Side-chain changes in a nanobody directed at an Alcaligenaceae protein

The target is a predicted transcriptional regulator from Alcaligenaceae, or possibly one domain of it.

Target sequence: MTKMVYSIGDLKELIGLSKWTVYDLIKKGEFPRPVQLSTNRVGWRDADVRRWLDERPQTTETLPS

Starting nanobody, numbered sequentially along the chain: EVQLLESGGGLVQPGGSLRLSCAASGFHFDFVQMSWVRQAPGKGPEWVSGIRATYGKTYYADSVKGRFTISRDNSKNTLYLQMNSLRAEDTAVYYCARNGINPGGGLGYQDYRGQGTLVTVSS

The predicted pose of the binder on its target:
Amino acid sequence: MTKMVYSIGDLKELIGLSKWTVYDLIKKGEFPRPVQLSTNRVGWRDADVRRWLDERPQTTETLPS
Amino acid sequence: EVQLLESGGGLVQPGGSLRLSCAASGFHFDFVQMSWVRQAPGKGPEWVSGIRATYGKTYYADSVKGRFTISRDNSKNTLYLQMNSLRAEDTAVYYCARNGINPGGGLGYQDYRGQGTLVTVSS
């Protein structure tokens, strides 16, 4: 699924980020802030999500545990 | 539901080449970093290579750098590993794997892998 703007539910489906994780990372300045879609709705732009994903730190912790 | 199916393994002489493929289904492949992991007989798993989802930045273990090339075709939901200049120590079962995201936002461990494809380099 490719959209111009993703909901919080879309982020869970696409990349496995829980709502709690997303908002925790936003609080820390480590996830893109959403855009306002309406009074009670926010979303994340496709380009911001994809850039964030491609910028994740690569570590040795990506080995099997 | 998540499925990863490796193919392309076989018997090859030292110095030879093989190209591995991994057919992916059941998830949004173009949003997920993918990896190759191998397990030689009697050893634990060893991370070989990784590739980012969108812009395709690649990463390699020192043991394969310059000899192996990871690539992906997001339109075909397929991951590849081109293996050149193969050595006896490359003998292993090679697994296609996808990476999750850790709670801290970093690249996580593999959360799914396939059944593997055997590569044997014999002299």

Every structure and binding outcome below is a prediction from a modelled interface, not a measurement.

1. For this binder, P103→I is predicted to be binding-neutral. In CDR3, the proline only grazes target T21, whereas isoleucine rests against target W52, as binder I101 now does too. The added hydrophobic contact brings no clear benefit here, and the starting sequence remains the working design.

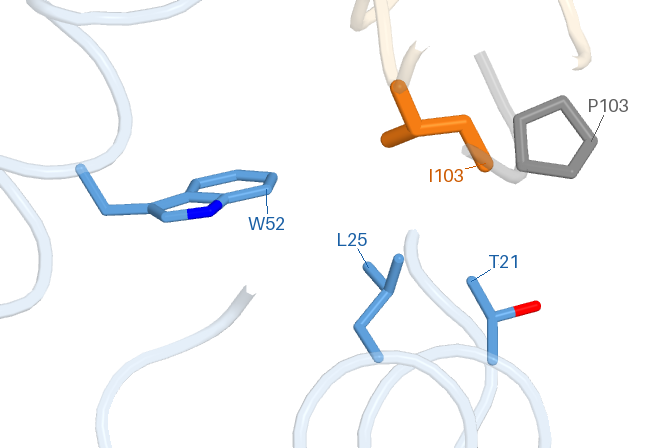
P103→I near target T21, L25 and W52, with the old binder laid onto the new pose; close-ups show the old side chain gray, the new one orange and target residues blue. In every panel, a dashed line is a polar contact in that particular model; the text counts only contacts that most of the models share.

2. With F31→W, the binder is expected to grip the target about as well. This CDR1 phenylalanine lies against target Y6, L14, R50 and L53. Tryptophan exchanges L53 for I15 and V49 and hydrogen-bonds to the backbone of target M1, but binder H28 and D30 each lose a hydrogen bond. Gains and losses appear to cancel, and F31 stays.

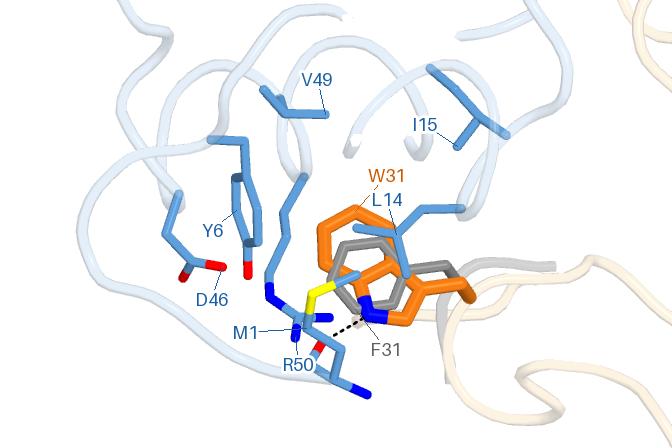
F31→W among target M1, Y6, L14, I15, V49 and R50.

3. Predicted affinity for the Y55→R mutant stays about the same. Either CDR2 residue lies against target D54 and bonds to it through the binder backbone, an interaction that probably depends little on the side chain. The tyrosine is retained.

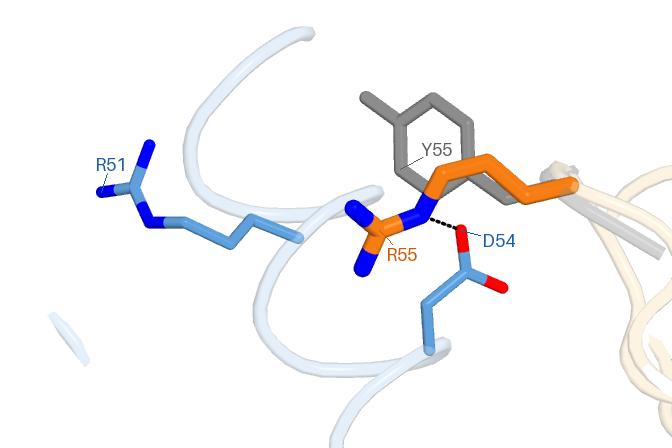
Y55→R beside target R51 and D54.

4. The change R52→T helps predicted binding. In CDR2, arginine touches target D54 but directs its hydrogen bond to the backbone of target R56. Threonine both touches D54 and bonds to it, and binder I101 gains contact with target W52. A hydroxyl is a good partner for a carboxylate, and fuller engagement of D54 may explain the gain. This mutant becomes the working design.

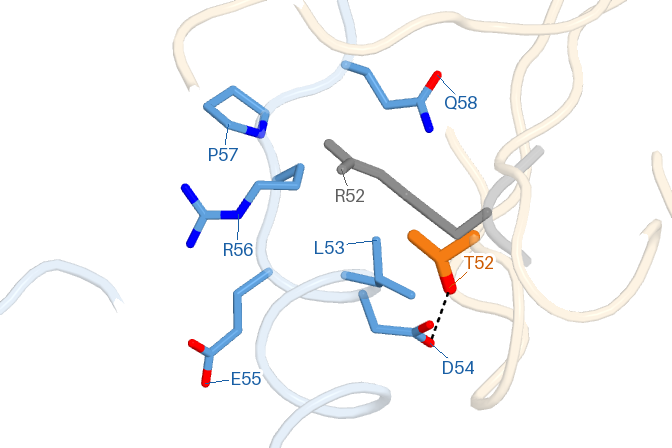
R52→T with target L53, D54, R56 and Q58.

5. With P103→I, now alongside binder T52, the modelled binder grips the target better. Proline scarcely reaches target L17 and T21, while isoleucine meets target W52, and binder N102 gains contact with target P57. The same change is neutral in mutant 1, so the value of this hydrophobic contact seems to depend on the residue at binder position 52. I103 is carried forward.

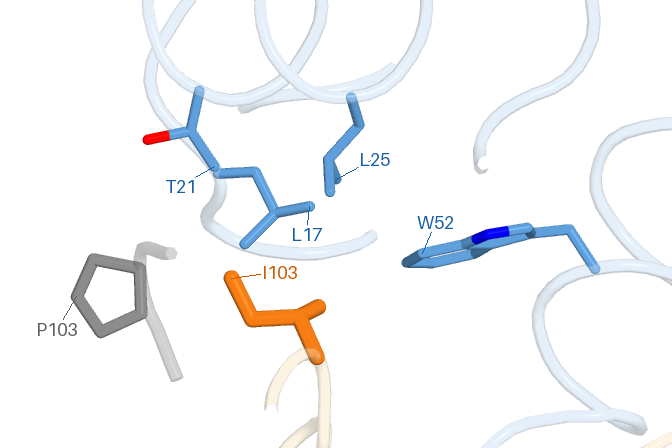
P103→I near target L17, T21, L25 and W52, with the old binder laid onto the new pose.

6. Predicted affinity for the Y55→S + Q110→L mutant goes down sharply. Serine keeps the tyrosine's contacts with target D54 and adds a hydrogen bond, but binder T52 loses its own bond to that residue. In CDR3, glutamine's bonds to the backbone of target T59 and E61 give way to main-chain pairing with E61 and L63, and several contacts with target T62 disappear. Either disturbance could be responsible, and neither change is kept.

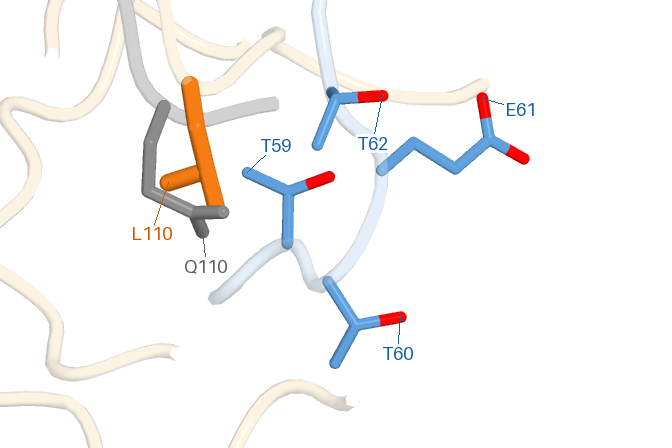
Q110→L alongside target T59, T60, E61 and T62.

7. For this binder, Q33→D + I103→L greatly hinders predicted binding. Beforehand, Q33 in CDR1 bonds to the backbone of target L53 and R56, and binder I103 lies against target W52. The mutant cannot be placed reliably, so its contacts are unknown. Aspartate cannot donate hydrogen bonds to backbone carbonyls as glutamine can, which is a plausible cause, although the leucine may contribute. Both changes are dropped.

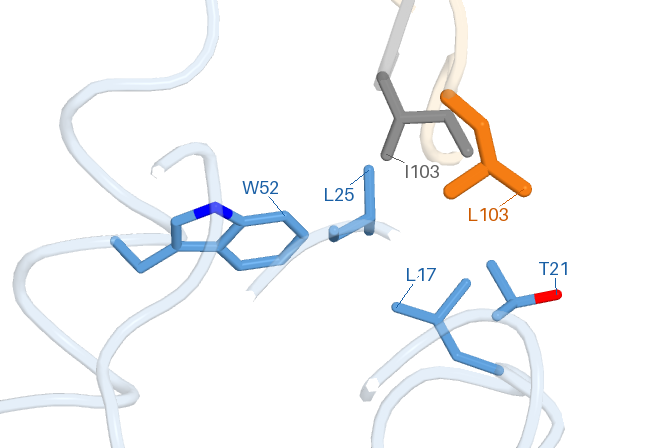
I103→L with target L17, T21, L25 and W52.

8. With V32→F + N102→Q, the binder is predicted to grip the target better. The CDR1 valine has no consistent partner, whereas the larger phenylalanine reaches target I15. In CDR3, glutamine preserves asparagine's contact with target P57. Binder W47 also engages target T59, and binder I103 reaches target L25. Covering more hydrophobic surface is a reasonable explanation, but neither change is tested alone. Both enter the working design.

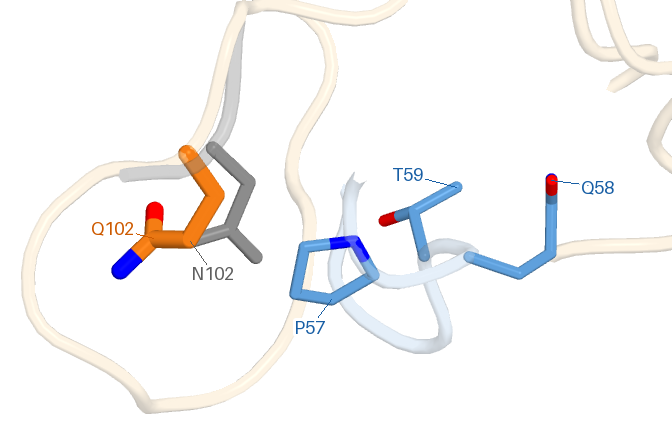
N102→Q beside target P57, Q58 and T59.

9. Predicted affinity for the H28→W + A53→R mutant falls steeply. In CDR1, tryptophan extends histidine's contact with target L14 to M1, T2 and Y6. In CDR2, alanine's backbone bond to target D54 is replaced by a salt bridge, which brings the arginine close to the positive charge of target R50. Binder D30 and Q33 each lose a hydrogen bond. Repulsion or crowding may outweigh the new contacts, and the pair is discarded.

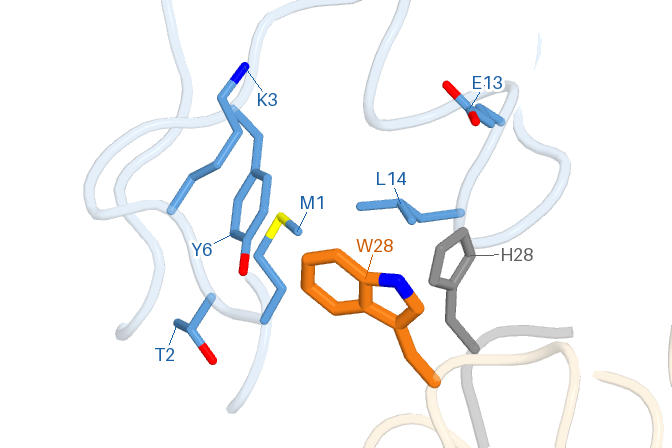
H28→W among target M1, T2, Y6, E13 and L14.

10. On its own, Q110→L is binding-neutral in the model. Glutamine's hydrogen bond to target T59 is exchanged for nonpolar contact with T59 and L63, and binder S35 gains a bond to target Q58. This casts suspicion on Y55→S, or the combination, in mutant 6, although the working design has since changed. Q110 stays.

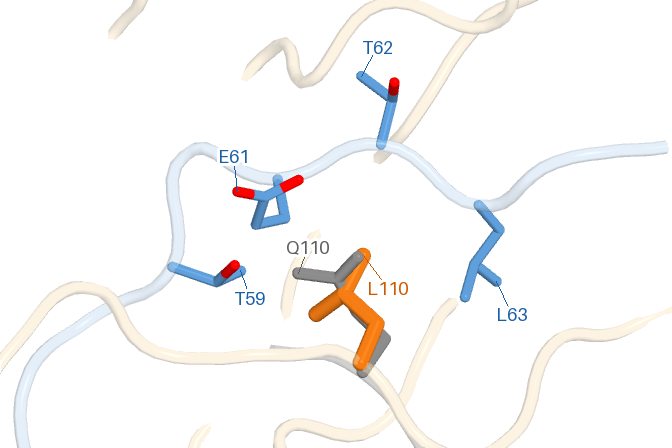
Q110→L near target T59, E61, T62 and L63.

11. With T52→K, the binder's computed grip is about the same. Lysine still lies against target D54, bonds to the backbone of D54 and R56, and forms a salt bridge with target E61, while other contacts come and go. Small size is therefore not essential. Threonine and lysine both touch and hydrogen-bond to D54, which may be what separates them from the original arginine. Threonine is retained.

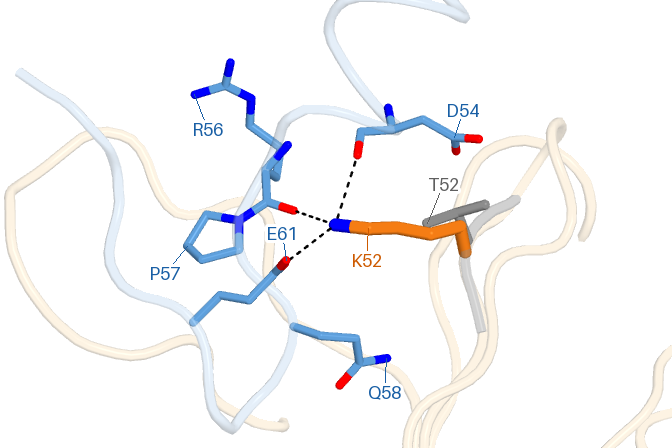
T52→K with target D54, R56, P57, Q58 and E61.

12. Predicted affinity for the D30→S mutant is essentially unchanged. This CDR1 position loses its salt bridge with target R50 but keeps its backbone hydrogen bond to the same residue. The charge pair apparently adds little, as is common at protein surfaces. The working design keeps D30.

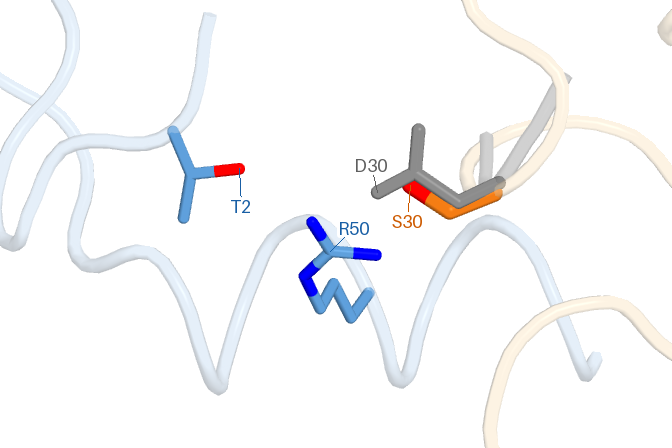
D30→S beside target T2 and R50.

13. For this binder, I101→Y is expected to hinder binding. The CDR3 isoleucine sits among target I15, W52, L53 and R56. Tyrosine loses W52, while binder W47 and Q102 part from target T59 and P57, respectively. The long, flat ring probably fits this largely hydrophobic site less well than a compact branched chain, and it is not adopted.

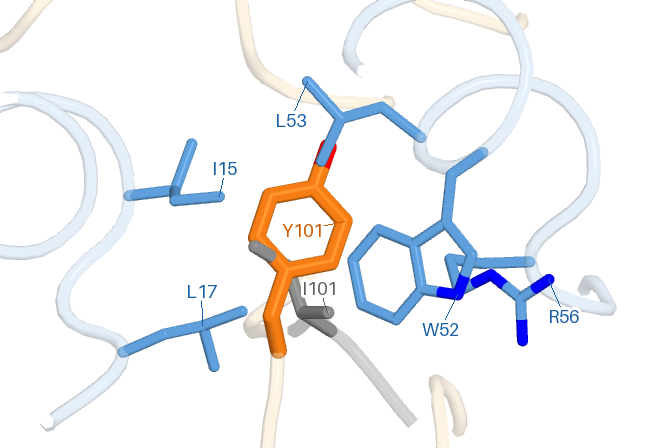
I101→Y among target I15, L17, W52, L53 and R56.

14. With F31→L + S35→D, the modelled binder grips the target far worse. Leucine preserves most of phenylalanine's contacts but does not reach target Y6. At the end of CDR1, serine skims target Q58 and T59 and aspartate skims only T59, to which binder G108 loses its backbone bond. Lost aromatic contact and a poorly compensated charge are both possible causes, and the pair is set aside.

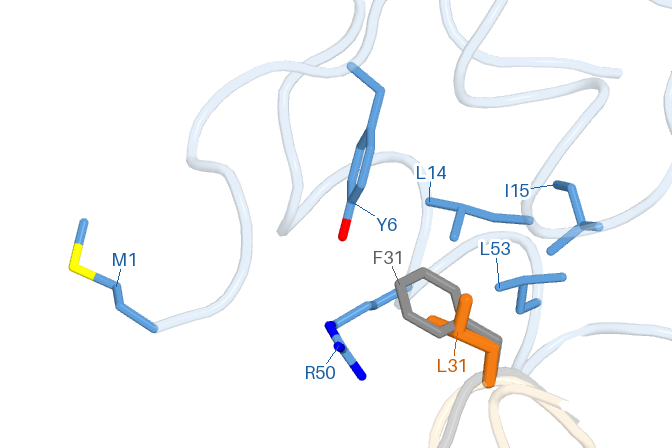
F31→L among target Y6, L14, I15, R50 and L53.

15. Predicted affinity for the L107→R mutant stays roughly level. Leucine in CDR3 rests against target E61, and arginine forms a salt bridge with it instead. The attraction may merely repay the lost packing and the cost of drawing charges out of water. L107 remains.

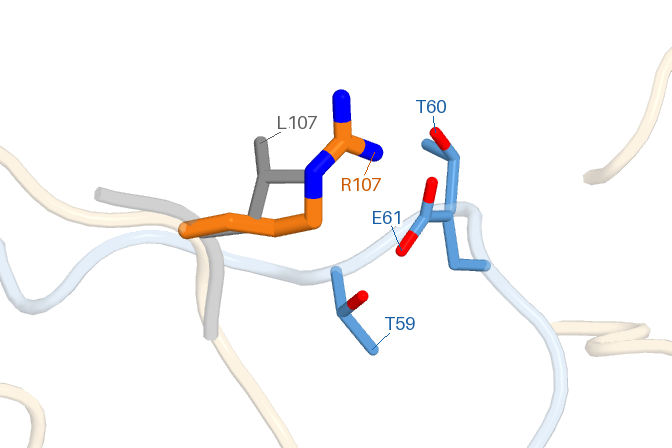
L107→R alongside target T59, T60 and E61.

16. The change S35→A is predicted to be binding-neutral. Serine has only marginal contact with target Q58 and T59, and alanine only with Q58, so the hydroxyl seems dispensable. Whether a charge is tolerated here, the question left by mutant 14, remains open. Serine is kept.

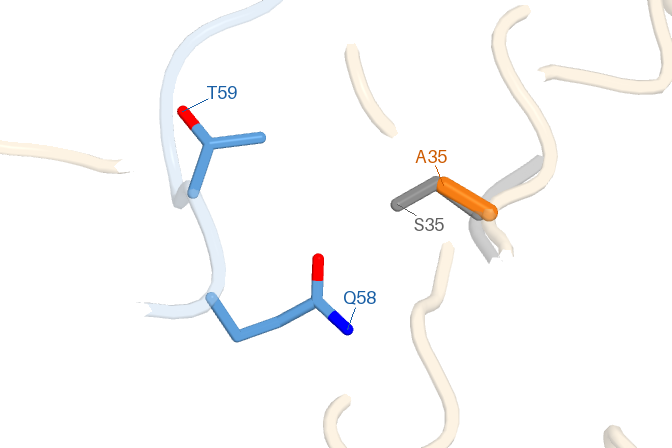
S35→A near target Q58 and T59.

17. With I101→E, the binder is expected to grip the target far worse. Glutamate abandons target I15, W52, L53 and R56 and touches only L17, while binder I103 loses target L25. A carboxylate is presumably too costly to bury in this site. Together with the tyrosine result, this suggests that both shape and hydrophobicity matter, and I101 stays.

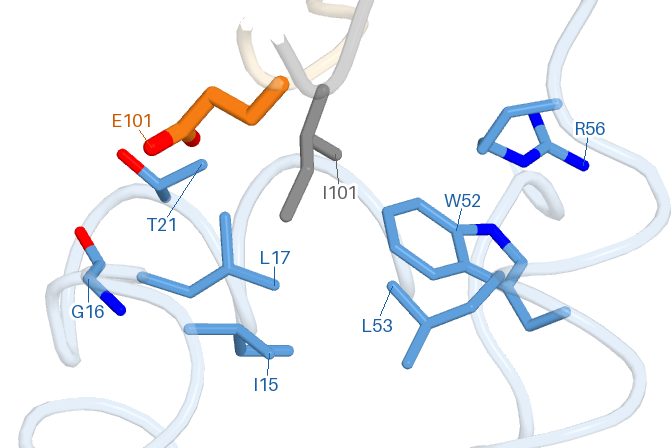
I101→E with target I15, L17, W52, L53 and R56.

18. Predicted affinity for the T54→V mutant goes down. In CDR2, valine preserves threonine's packing against target R50 and its backbone bond to target D54, but has no hydroxyl to bond with R50. Binder F31 also loses target Y6. Because the two side chains are similar in shape, the missing polar contact is the likeliest cause, despite new hydrogen bonds elsewhere. The change is rejected.

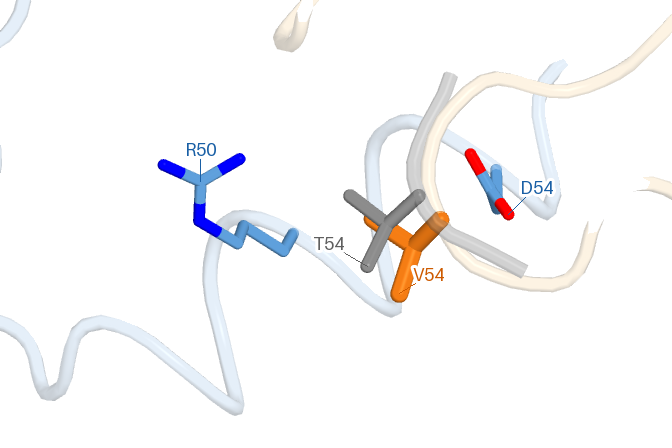
T54→V beside target R50 and D54.

19. For this binder, T52→S + T54→V strongly hinders predicted binding. Valine again forfeits the bond to target R50, while serine still bonds to target D54 but no longer packs against it. The loss exceeds that from valine alone, suggesting that the methyl group of binder T52 contributes, at least in this combination. Neither change is kept.

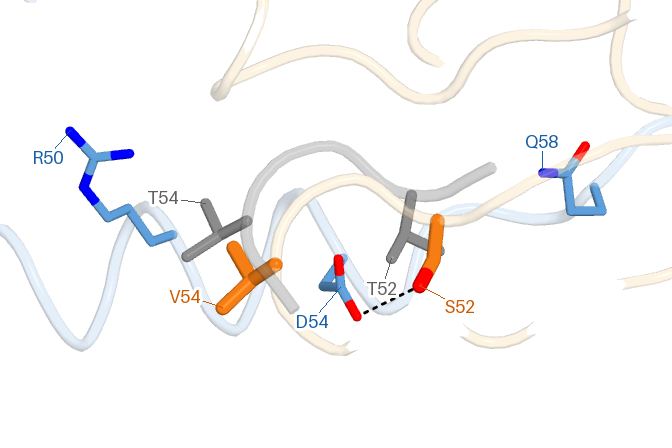
T52→S + T54→V with target R50, D54 and Q58.

The best design is mutant 8, which carries V32→F + R52→T + N102→Q + P103→I relative to the start. Its predicted binding is far better than that of the starting nanobody, and its interface is modelled with confidence.

Final sequence: EVQLLESGGGLVQPGGSLRLSCAASGFHFDFFQMSWVRQAPGKGPEWVSGITATYGKTYYADSVKGRFTISRDNSKNTLYLQMNSLRAEDTAVYYCARNGIQIGGGLGYQDYRGQGTLVTVSS

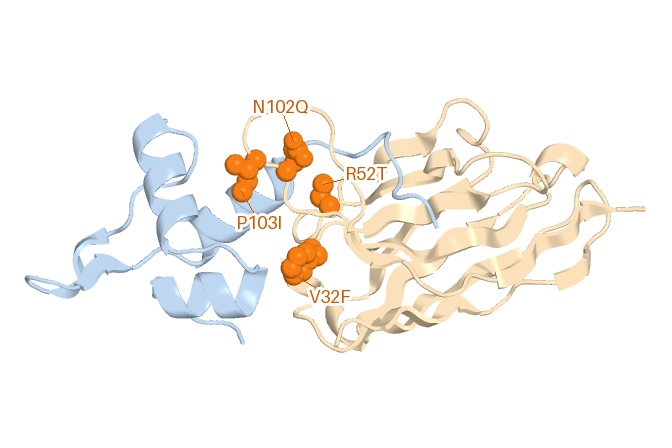
The whole final complex, with the target pale blue, the binder pale orange and the side chains that differ from the start as orange spheres.

The predictions favor a binder that covers the hydrophobic surface of the target's helices. An aromatic residue at binder position 31, phenylalanine or tryptophan, lies against target Y6, L14 and I15. Isoleucine at binder position 101 fits among target I15, W52 and L53, and isoleucine at 103, helpful once binder T52 is present, finishes against target L25. Binder F32 and Q102, which meet target I15 and P57, are favored as a pair.

Beside this surface, the predictions favor hydrogen bonds to target R50 and D54. Binder position 54 is better with a hydroxyl for R50, and position 52 with a side chain that both touches and bonds to D54, as threonine and lysine do. Binder Q33, which bonds to the target backbone, is probably worth preserving. Along the target's C-terminal loop, binder positions 107 and 110 tolerate the single changes tried, as do positions 30, 35 and 55, and added salt bridges bring no predicted gain.

The clearest things to avoid in the binder are an acid or a bulky ring at 101 and loss of the hydroxyl at 54. Aspartate at 33 or 35, arginine at 53 and serine at 52 or 55 also call for caution, although each appears only in a double mutant whose other change may share the blame.